The target was an EthD domain-containing protein from Mycena.

Target sequence: MPVRFLCFLTRLPTISFQTFDQLWSEHAKLVHTHLTAVRNGTVKYTQFHVDPKLCDELNSITGRSVMEYDGIAEWEAETLQEIMDCLRSRECLEHLRPDDAKFLYAERTQSMIGRDQISPLAR

Starting binder sequence: SLVSDALSKIDSSSDDEDAAFEFYDYAVFAYFFAGRRGLKAARELAREIPARHRRAALRYVRRQLRKYPDNPNYARLVRRIERILESA

A model of the two together, with the target as the first chain:
Amino acid sequence: MPVRFLCFLTRLPTISFQTFDQLWSEHAKLVHTHLTAVRNGTVKYTQFHVDPKLCDELNSITGRSVMEYDGIAEWEAETLQEIMDCLRSRECLEHLRPDDAKFLYAERTQSMIGRDQISPLAR
Amino acid sequence: SLVSDALSKIDSSSDDEDAAFEFYDYAVFAYFFAGRRGLKAARELAREIPARHRRAALRYVRRQLRKYPDNPNYARLVRRIERILESA
Repeated sequence: MPVRFLCFLTRLPTISFQTFDQLWSEHAKLVHTHLTAVRNGTVKYTQFHVDPKLCDELNSITGRSVMEYDGIAEWEAETLQEIMDCLRSRECLEHLRPDDAKFLYAERTQSMIGRDQISPLAR
Repeated sequence: SLVSDALSKIDSSSDDEDAAFEFYDYAVFAYFFAGRRGLKAARELAREIPARHRRAALRYVRRQLRKYPDNPNYARLVRRIERILESA
């Protein structure tokens, strides 16, 4: 199973969620344009965007849903080294880190690393 | 360790510019994944690298300060990295 690196993101305290969501969506274009490993399929990049309407619906069903993060950036590859090589690339440093600073509260970022488990048993 | 891995990459760099890039990349990456603790690690790295590489990194960082005039949050980070190199 591929390795997945999940980064749980928090917006800068000076911007709205809507501003974060817009800037982060535009950020994805930089990822797909500039990162060779993403362009060639070695690393898969996905953004999980919080959906306020779904949050409201869930809250109405469960009574409360507390969102601790504003989004999840997901990086997937066969190895952790491939993910790190991508994130530590000159391309990433030059094109992504400056853009991150426009919306990302870096000190609040949390991470998880693991693998998906496919349903292990056929019935 | 992360500092040991960064030292190895800097030691294996082909010239001063590549060493400067590796230091700068480490510091920025560490900040975005560990915040203030990342900058503490960058300070430790700055003390461990040869003075030649520290000087090259400082020149590199000063060039970076001019590349992002409309990004004050990133410029602030780069100035913190500059101060780390100056005080090492």

Every structure and binding effect described here was predicted by computation, and none was measured.

The first step made the replacement Tyr60Gly in the starting binder, which served as the template, the best design so far. Tyr60, in helix 4, only grazed the target's Arg90. Predicted affinity was much lower, and the variant could not be placed reliably on the target. So slight a contact hardly explained this; more likely, exchanging a large ring for flexible glycine weakened the binder's own helix and packing. The template was kept.

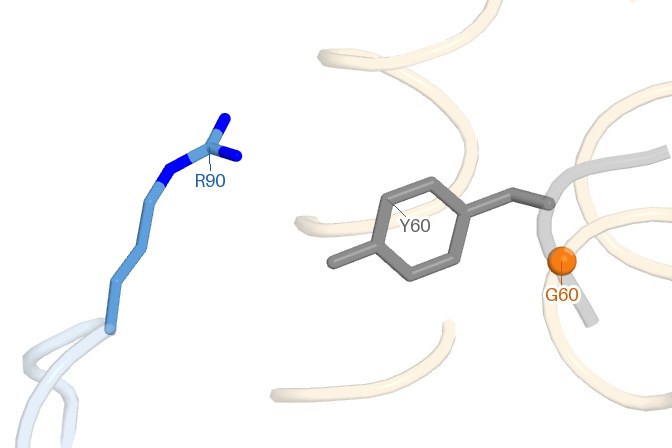
Tyr60Gly beside target Arg90, with the old side chain in gray, the new residue in orange and the target in blue. Dashes in these pictures mark polar contacts in a single prediction; the description keeps to bonds found in a majority of the models.

Step 2 combined Phe21Leu/Phe33Arg/Tyr74Thr. In binder helix 2, Phe21 lay against the target's Arg90 and Leu93, and Phe33 against its Phe5 and Cys7. Tyr74, in helix 5, covered target Arg97, Pro98 and Ala101. The set was computed to be highly unfavorable and was dropped. No dependable binding arrangement emerged. Removing three aromatic rings probably cost much of the nonpolar contact, although no single replacement could be blamed.

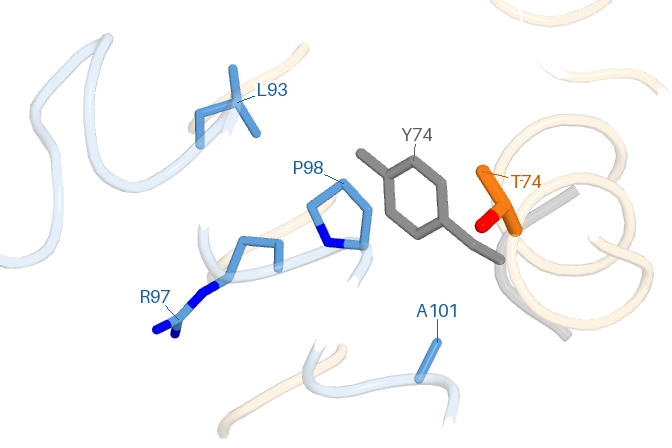
Tyr74Thr, with the variant overlaid on the template's pose, near target Leu93, Arg97, Pro98 and Ala101.

In step 3, Val28Leu lengthened a helix 2 side chain that rested on the target's Leu93 and Arg97. The variant was predicted to bind far more weakly, so valine stayed. Leucine reached the same two partners, but binder Phe29 lost its contact with target Leu87, and binder Phe32 its contact with target Ala101. The extra bulk may have propped the helix away from the surface.

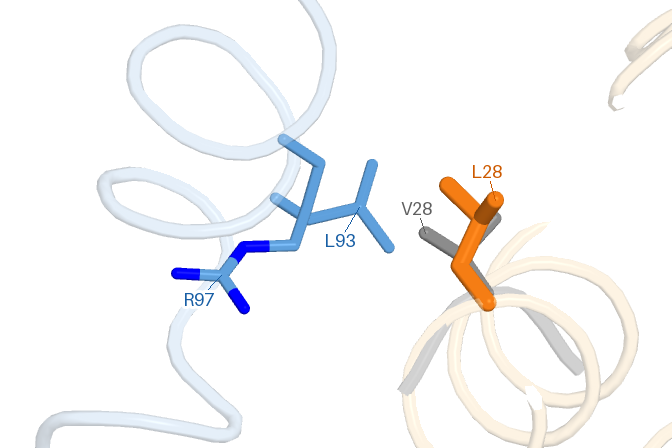
Val28Leu with target Leu93 and Arg97.

Step 4, Tyr26Lys, changed a helix 2 residue that just brushed the target's Arg88. It was expected to reduce affinity greatly and was not kept. The bound position became uncertain, leaving no new contacts to interpret. The ring may have supported the binder's fold, or lysine may have brought unwelcome positive charge toward that arginine.

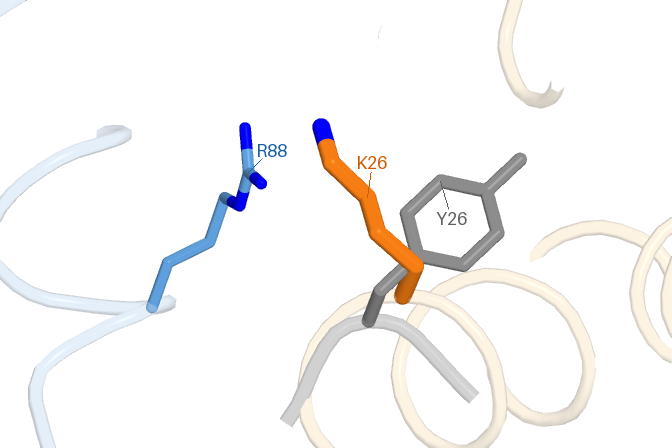
Tyr26Lys near target Arg88.

Step 5 introduced Asp25Asn in helix 2, where the aspartate leaned on the target's Arg88 and formed a salt bridge with it. Predicted affinity was higher, and this variant became the template. Asn25 gave up the salt bridge, hydrogen-bonded to the backbone of target Arg88 and packed against target Leu93. Unlike a carboxylate, an amide can donate a hydrogen bond, and it is less costly to shield from water. Both properties plausibly suited a site between backbone and a nonpolar side chain.

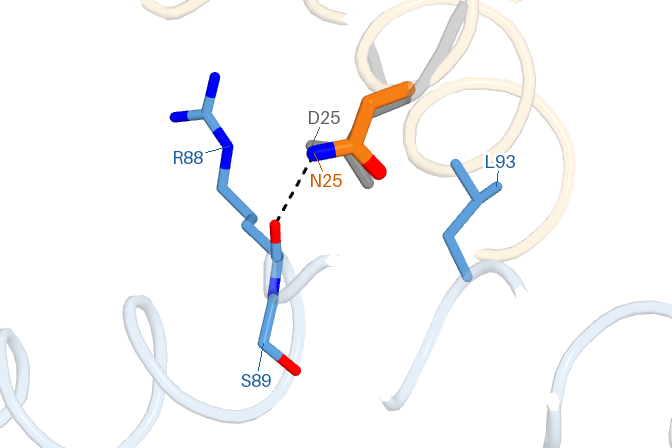
Asp25Asn with target Arg88, Ser89 and Leu93.

Arg80Glu, in step 6, reversed the charge of a helix 5 residue that formed a salt bridge with the target's Glu107. Predicted affinity was about the same, and the template stood. Glu80 had no lasting contact with the target. The lost ion pair had apparently contributed little, as is common when water competes for both charges.

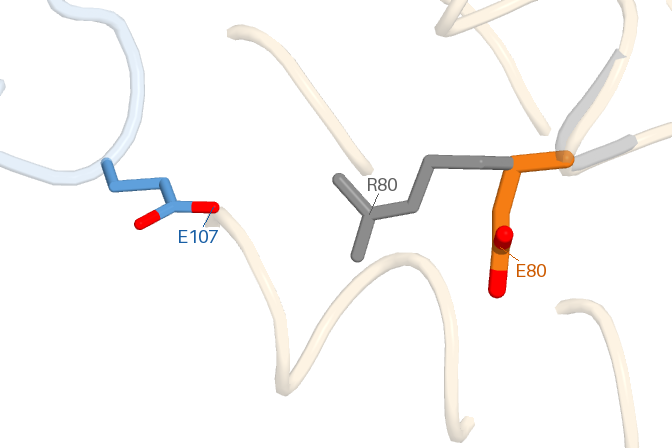
Arg80Glu and target Glu107.

Step 7 tried Asn71Trp in a binder loop. The asparagine hydrogen-bonded to the backbone of target Pro98 and touched target Lys102. This replacement was expected to hurt binding badly and was discarded. Tryptophan lay against both residues but made no hydrogen bond. Elsewhere, binder Asp18 gained a salt bridge to target Arg90, while binder Phe33 left target Leu87. The loop probably needed the small polar group, and the large ring may also have shifted the binder.

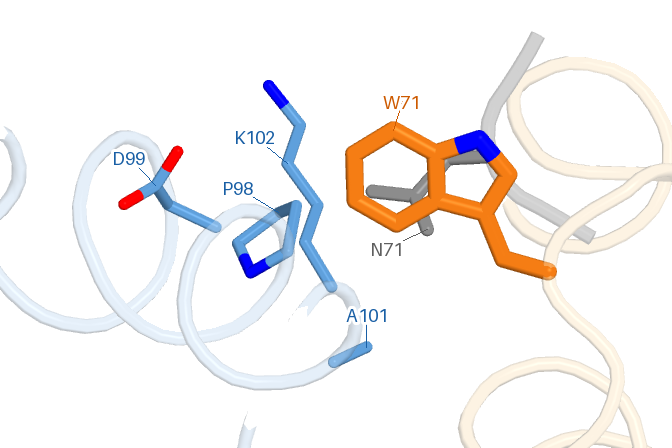
Asn71Trp among target Pro98, Asp99, Ala101 and Lys102.

Step 8 was Leu2Trp/Phe21Asp/Asn71Trp. Leu2, in helix 1, scarcely reached target Arg88; Phe21 sat on target Arg90 and Leu93; and Asn71 held its contacts with target Pro98 and Lys102. Much weaker binding was predicted, and the template was unchanged. The variant had no well-defined placement. Asn71Trp alone had already been very costly in the predictions, so any further harm from the other two replacements could not be separated out.

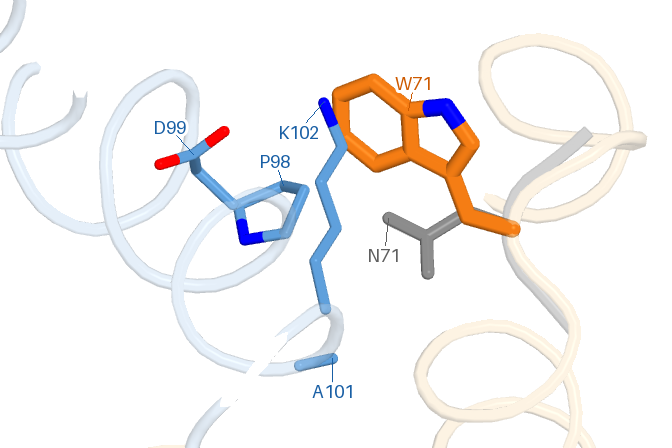
Asn71Trp in the step 8 variant, with target Pro98, Asp99, Ala101 and Lys102.

In step 9, Phe33Asp put an acid in place of a helix 2 ring that contacted the target's Phe5, Cys7 and Leu87. The change was computed to be roughly neutral and was not adopted. Asp33 only skimmed target Thr109. Binder Arg36 gained a backbone hydrogen bond with target Glu107, while binder Tyr31 stopped packing on that glutamate. Either the new bond offset the losses, or the ring mattered less than its hydrophobic partners suggested.

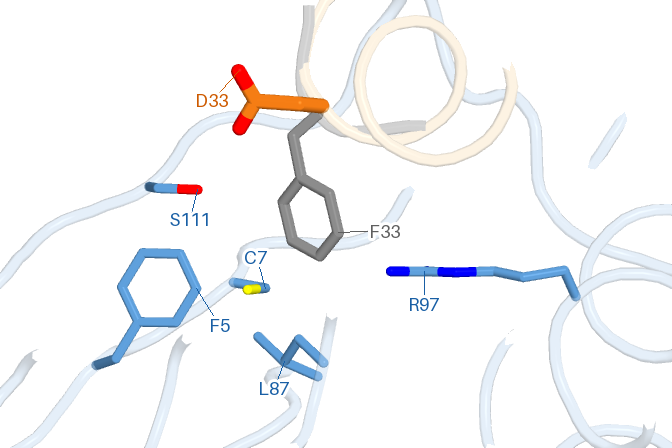
Phe33Asp with target Phe5, Cys7, Leu87, Arg97 and Ser111.

Step 10 joined Lys9Ile/Asn25Arg/Val28Leu. Lys9, in helix 1, stood near the like charge of target Arg88. Asn25 engaged that arginine's backbone and target Leu93, and Val28 touched target Leu93 and Arg97. Predicted affinity was far lower, and the set was rejected.

Ile9 made no persistent contact. Arg25 kept the backbone bond and packed on target Arg88 and Leu93, but put a positive charge beside the former. Leu28 retained only target Arg97. Binder Tyr31 and Tyr68 gained hydrogen bonds to target Glu107 and the backbone of target Glu94, respectively, while binder Tyr24, Phe29 and Tyr31 lost their respective packing on target Leu93, Leu87 and Ala106. Given step 3, Val28Leu could have accounted for the result, perhaps aggravated by charge repulsion.

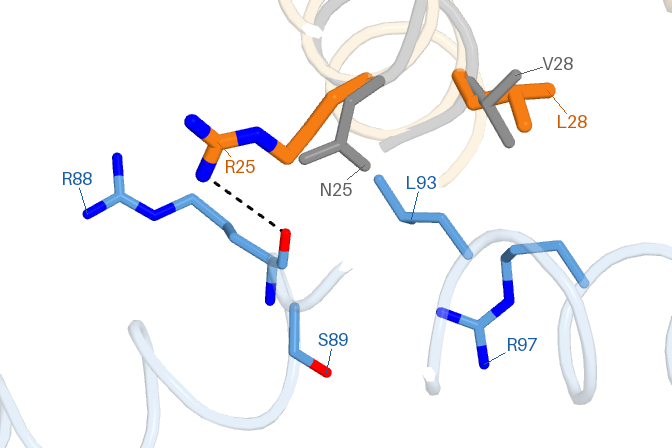
Asn25Arg/Val28Leu with target Arg88, Ser89, Leu93 and Arg97.

Step 11 made Leu2Asp/Phe32His/His53Lys. Leu2 had only a marginal contact with target Arg88. Phe32, in helix 2, lay among target Arg97, Asp100, Ala101, Leu104 and Ala106, and His53, in helix 4, had no regular partner on the target. Together the replacements were expected to enhance affinity, and all three entered the template.

Asp2 formed a salt bridge with target Arg88, His32 packed on target Arg97 alone, and Lys53 stayed off the interface. Binder Tyr31 lost its contact with target Ala106. The new ion pair may have helped, as may a smaller, more polar ring beside charged target residues, but no variant isolated either effect.

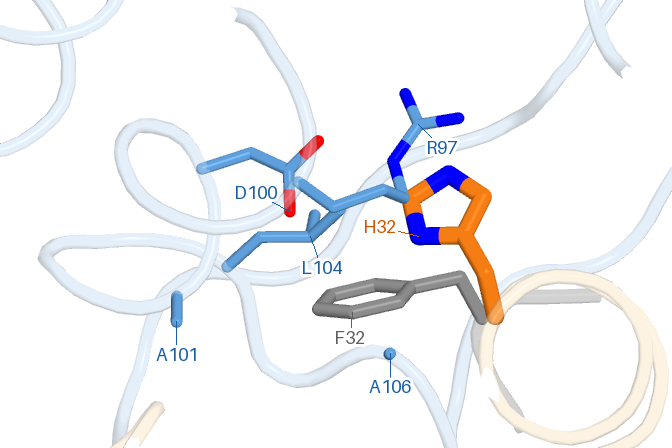
Phe32His among target Arg97, Asp100, Ala101, Leu104 and Ala106.

Ser13Leu, in step 12, altered a binder loop residue with no consistent target contact. It was expected neither to help nor to hurt appreciably, and serine was retained. Leucine found no partner either, presumably because the loop lay too far from the target for added hydrophobic surface to matter.

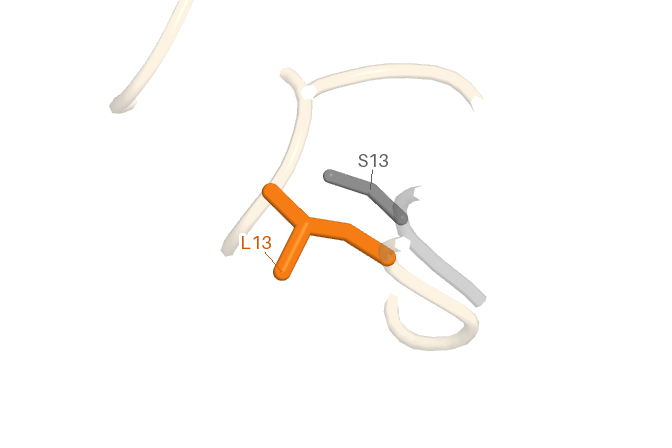
Ser13Leu, with no target residue close enough to be drawn.

Step 13 tested Arg36Glu in helix 3, where the arginine lightly touched the target's Glu107. Predicted affinity hardly moved, so the template remained. Glu36 sat near the like charge of that glutamate, which lost its salt bridge to binder Arg80, and binder Phe33 came away from target Leu87. Consistent with steps 6 and 9, neither contact appeared to be essential.

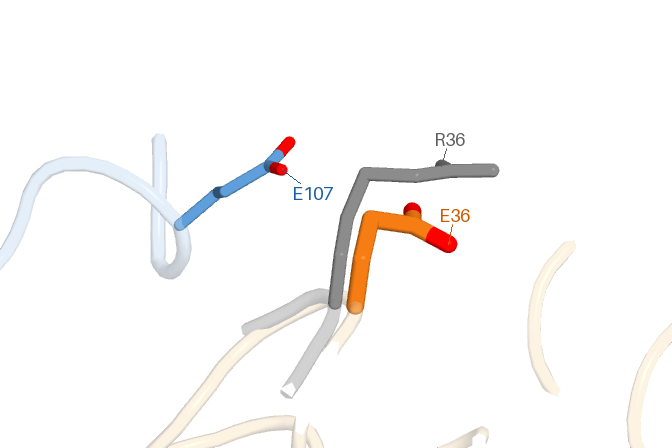
Arg36Glu beside target Glu107.

In step 14, Tyr24Asp replaced a helix 2 ring that packed against the target's Leu93. The replacement was computed to be unfavorable and was set aside. Asp24 hardly reached the leucine. Binder Asp18 gained a salt bridge to target Arg90, and binder Phe33 lost target Leu87. A short, charged side chain was probably a poor substitute for an aromatic face over a nonpolar residue.

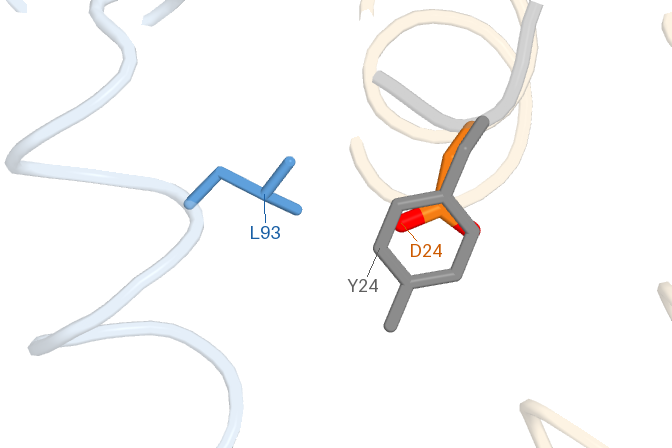
Tyr24Asp next to target Leu93.

Step 15 brought together Phe21Leu/Tyr68Leu/Asn73His. Phe21 contacted target Arg90 and Leu93, and the loop residue Tyr68 rested on target Pro98. Asn73, in helix 5, packed on target Ala101 and hydrogen-bonded to its backbone. The variant was predicted to bind much more weakly and went no further. Leu21 kept only target Arg90, Leu68 had no stable contact, and His73 touched target Leu12 instead of Ala101. Two packing contacts and a backbone bond had thus disappeared together, and any of these losses might have dominated.

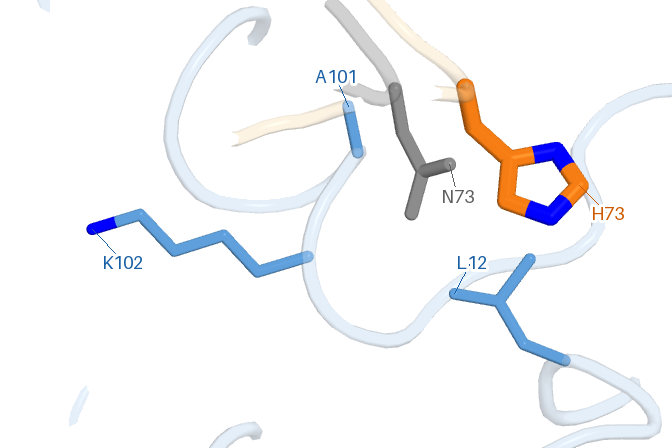
Asn73His with target Leu12, Ala101 and Lys102.

Step 16 consisted of Tyr60Trp/Asn73His/Tyr74Lys. Tyr60 lay at the fringe of target Arg90, Asn73 held the backbone of target Ala101, and Tyr74 spanned target Arg97, Pro98 and Ala101. The combination was expected to reduce affinity sharply, and the template was kept. No trustworthy bound arrangement was found. Lysine in place of a ring beside target Arg97 was one plausible cause and removal of the asparagine another, but their shares were unknown.

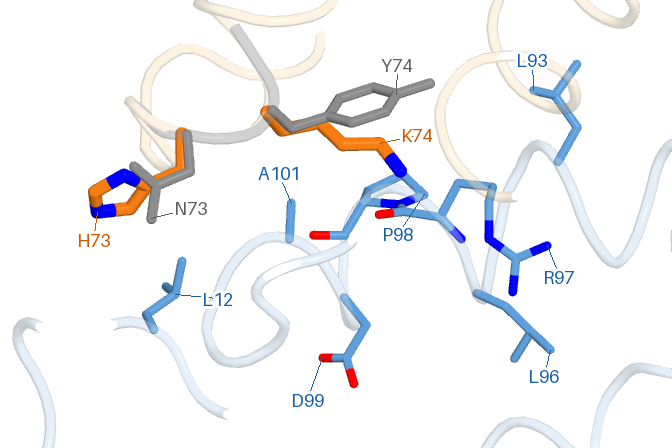
Asn73His/Tyr74Lys, with the variant overlaid on the template's pose, near target residues including Leu12, Arg97, Pro98 and Ala101.

Step 17 applied Phe21Trp/His32Tyr/Tyr60Glu. Phe21 covered target Arg90 and Leu93, His32 met target Arg97, and Tyr60 grazed target Arg90. The set was computed to be strongly unfavorable and was not carried forward.

Trp21 kept both partners, and Glu60 had no steady one. Tyr32 packed on target Arg97, Asp100 and Ala106 and hydrogen-bonded to the aspartate. Binder Asn25 and Phe29 gained packing on target Arg88 and Met84, respectively, and binder Lys67 formed a salt bridge with target Glu94. Meanwhile, binder Phe33 lost target Leu87, and binder Asn71 lost target Lys102. These contacts did not explain the outcome. A disturbed binder fold was one possibility, since every variant lacking Tyr60 had fared far worse in the predictions.

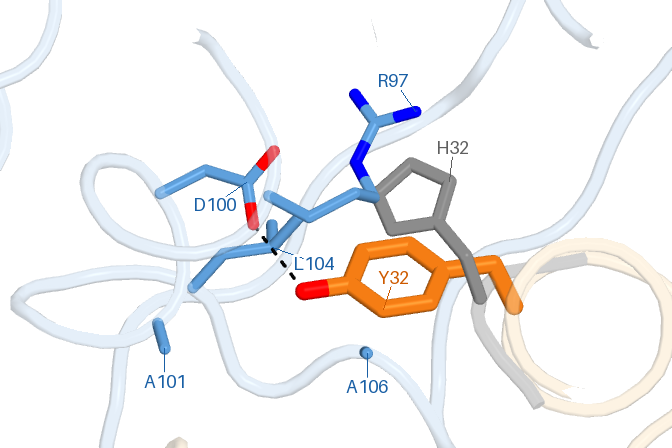
His32Tyr among target Arg97, Asp100, Ala101, Leu104 and Ala106.

The best design overall was the template from step 11, carrying Leu2Asp/Asp25Asn/Phe32His/His53Lys. It was predicted to bind far more tightly than the starting binder, and its interface was modelled with confidence.

Final binder sequence: SDVSDALSKIDSSSDDEDAAFEFYNYAVFAYHFAGRRGLKAARELAREIPARKRRAALRYVRRQLRKYPDNPNYARLVRRIERILESA

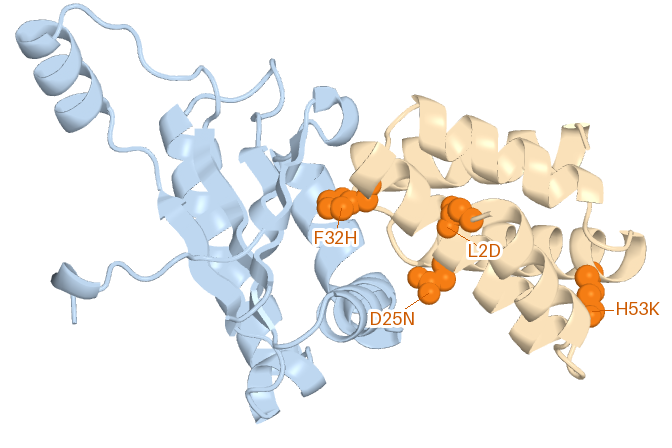
The final complex, with the target in pale blue, the binder in pale orange and side chains that differ from the start as orange spheres.

The predictions favored a binder whose helix 2 fitted closely over the target's Leu87, Arg88, Arg90, Leu93 and Arg97. Single replacements supported a neutral amide at binder position 25 for the backbone of target Arg88, an aromatic ring at 24 over target Leu93, and a compact valine at 28. Binder Phe21 and Phe29 completed this surface, although the first was changed only in combinations and the second never. An acid at binder position 2 and histidine at 32 were favored as part of a set with Lys53. At the target's Pro98 and Ala101, the preferred design used Asn71 and Asn73 for backbone hydrogen bonds and Tyr68 and Tyr74 for packing, with only Asn71 tested alone.

The predictions argued against extra bulk at binder positions 28 and 71, an acid at 24, and the removal of Tyr26 or Tyr60, which seemed to matter despite scant target contact. They were largely indifferent to charge reversals facing target Glu107, to aspartate at binder position 33 and to leucine at 13. Overall, they favored close fit around target Leu93 and hydrogen bonds to the target's backbone over larger side chains or simply more contacts.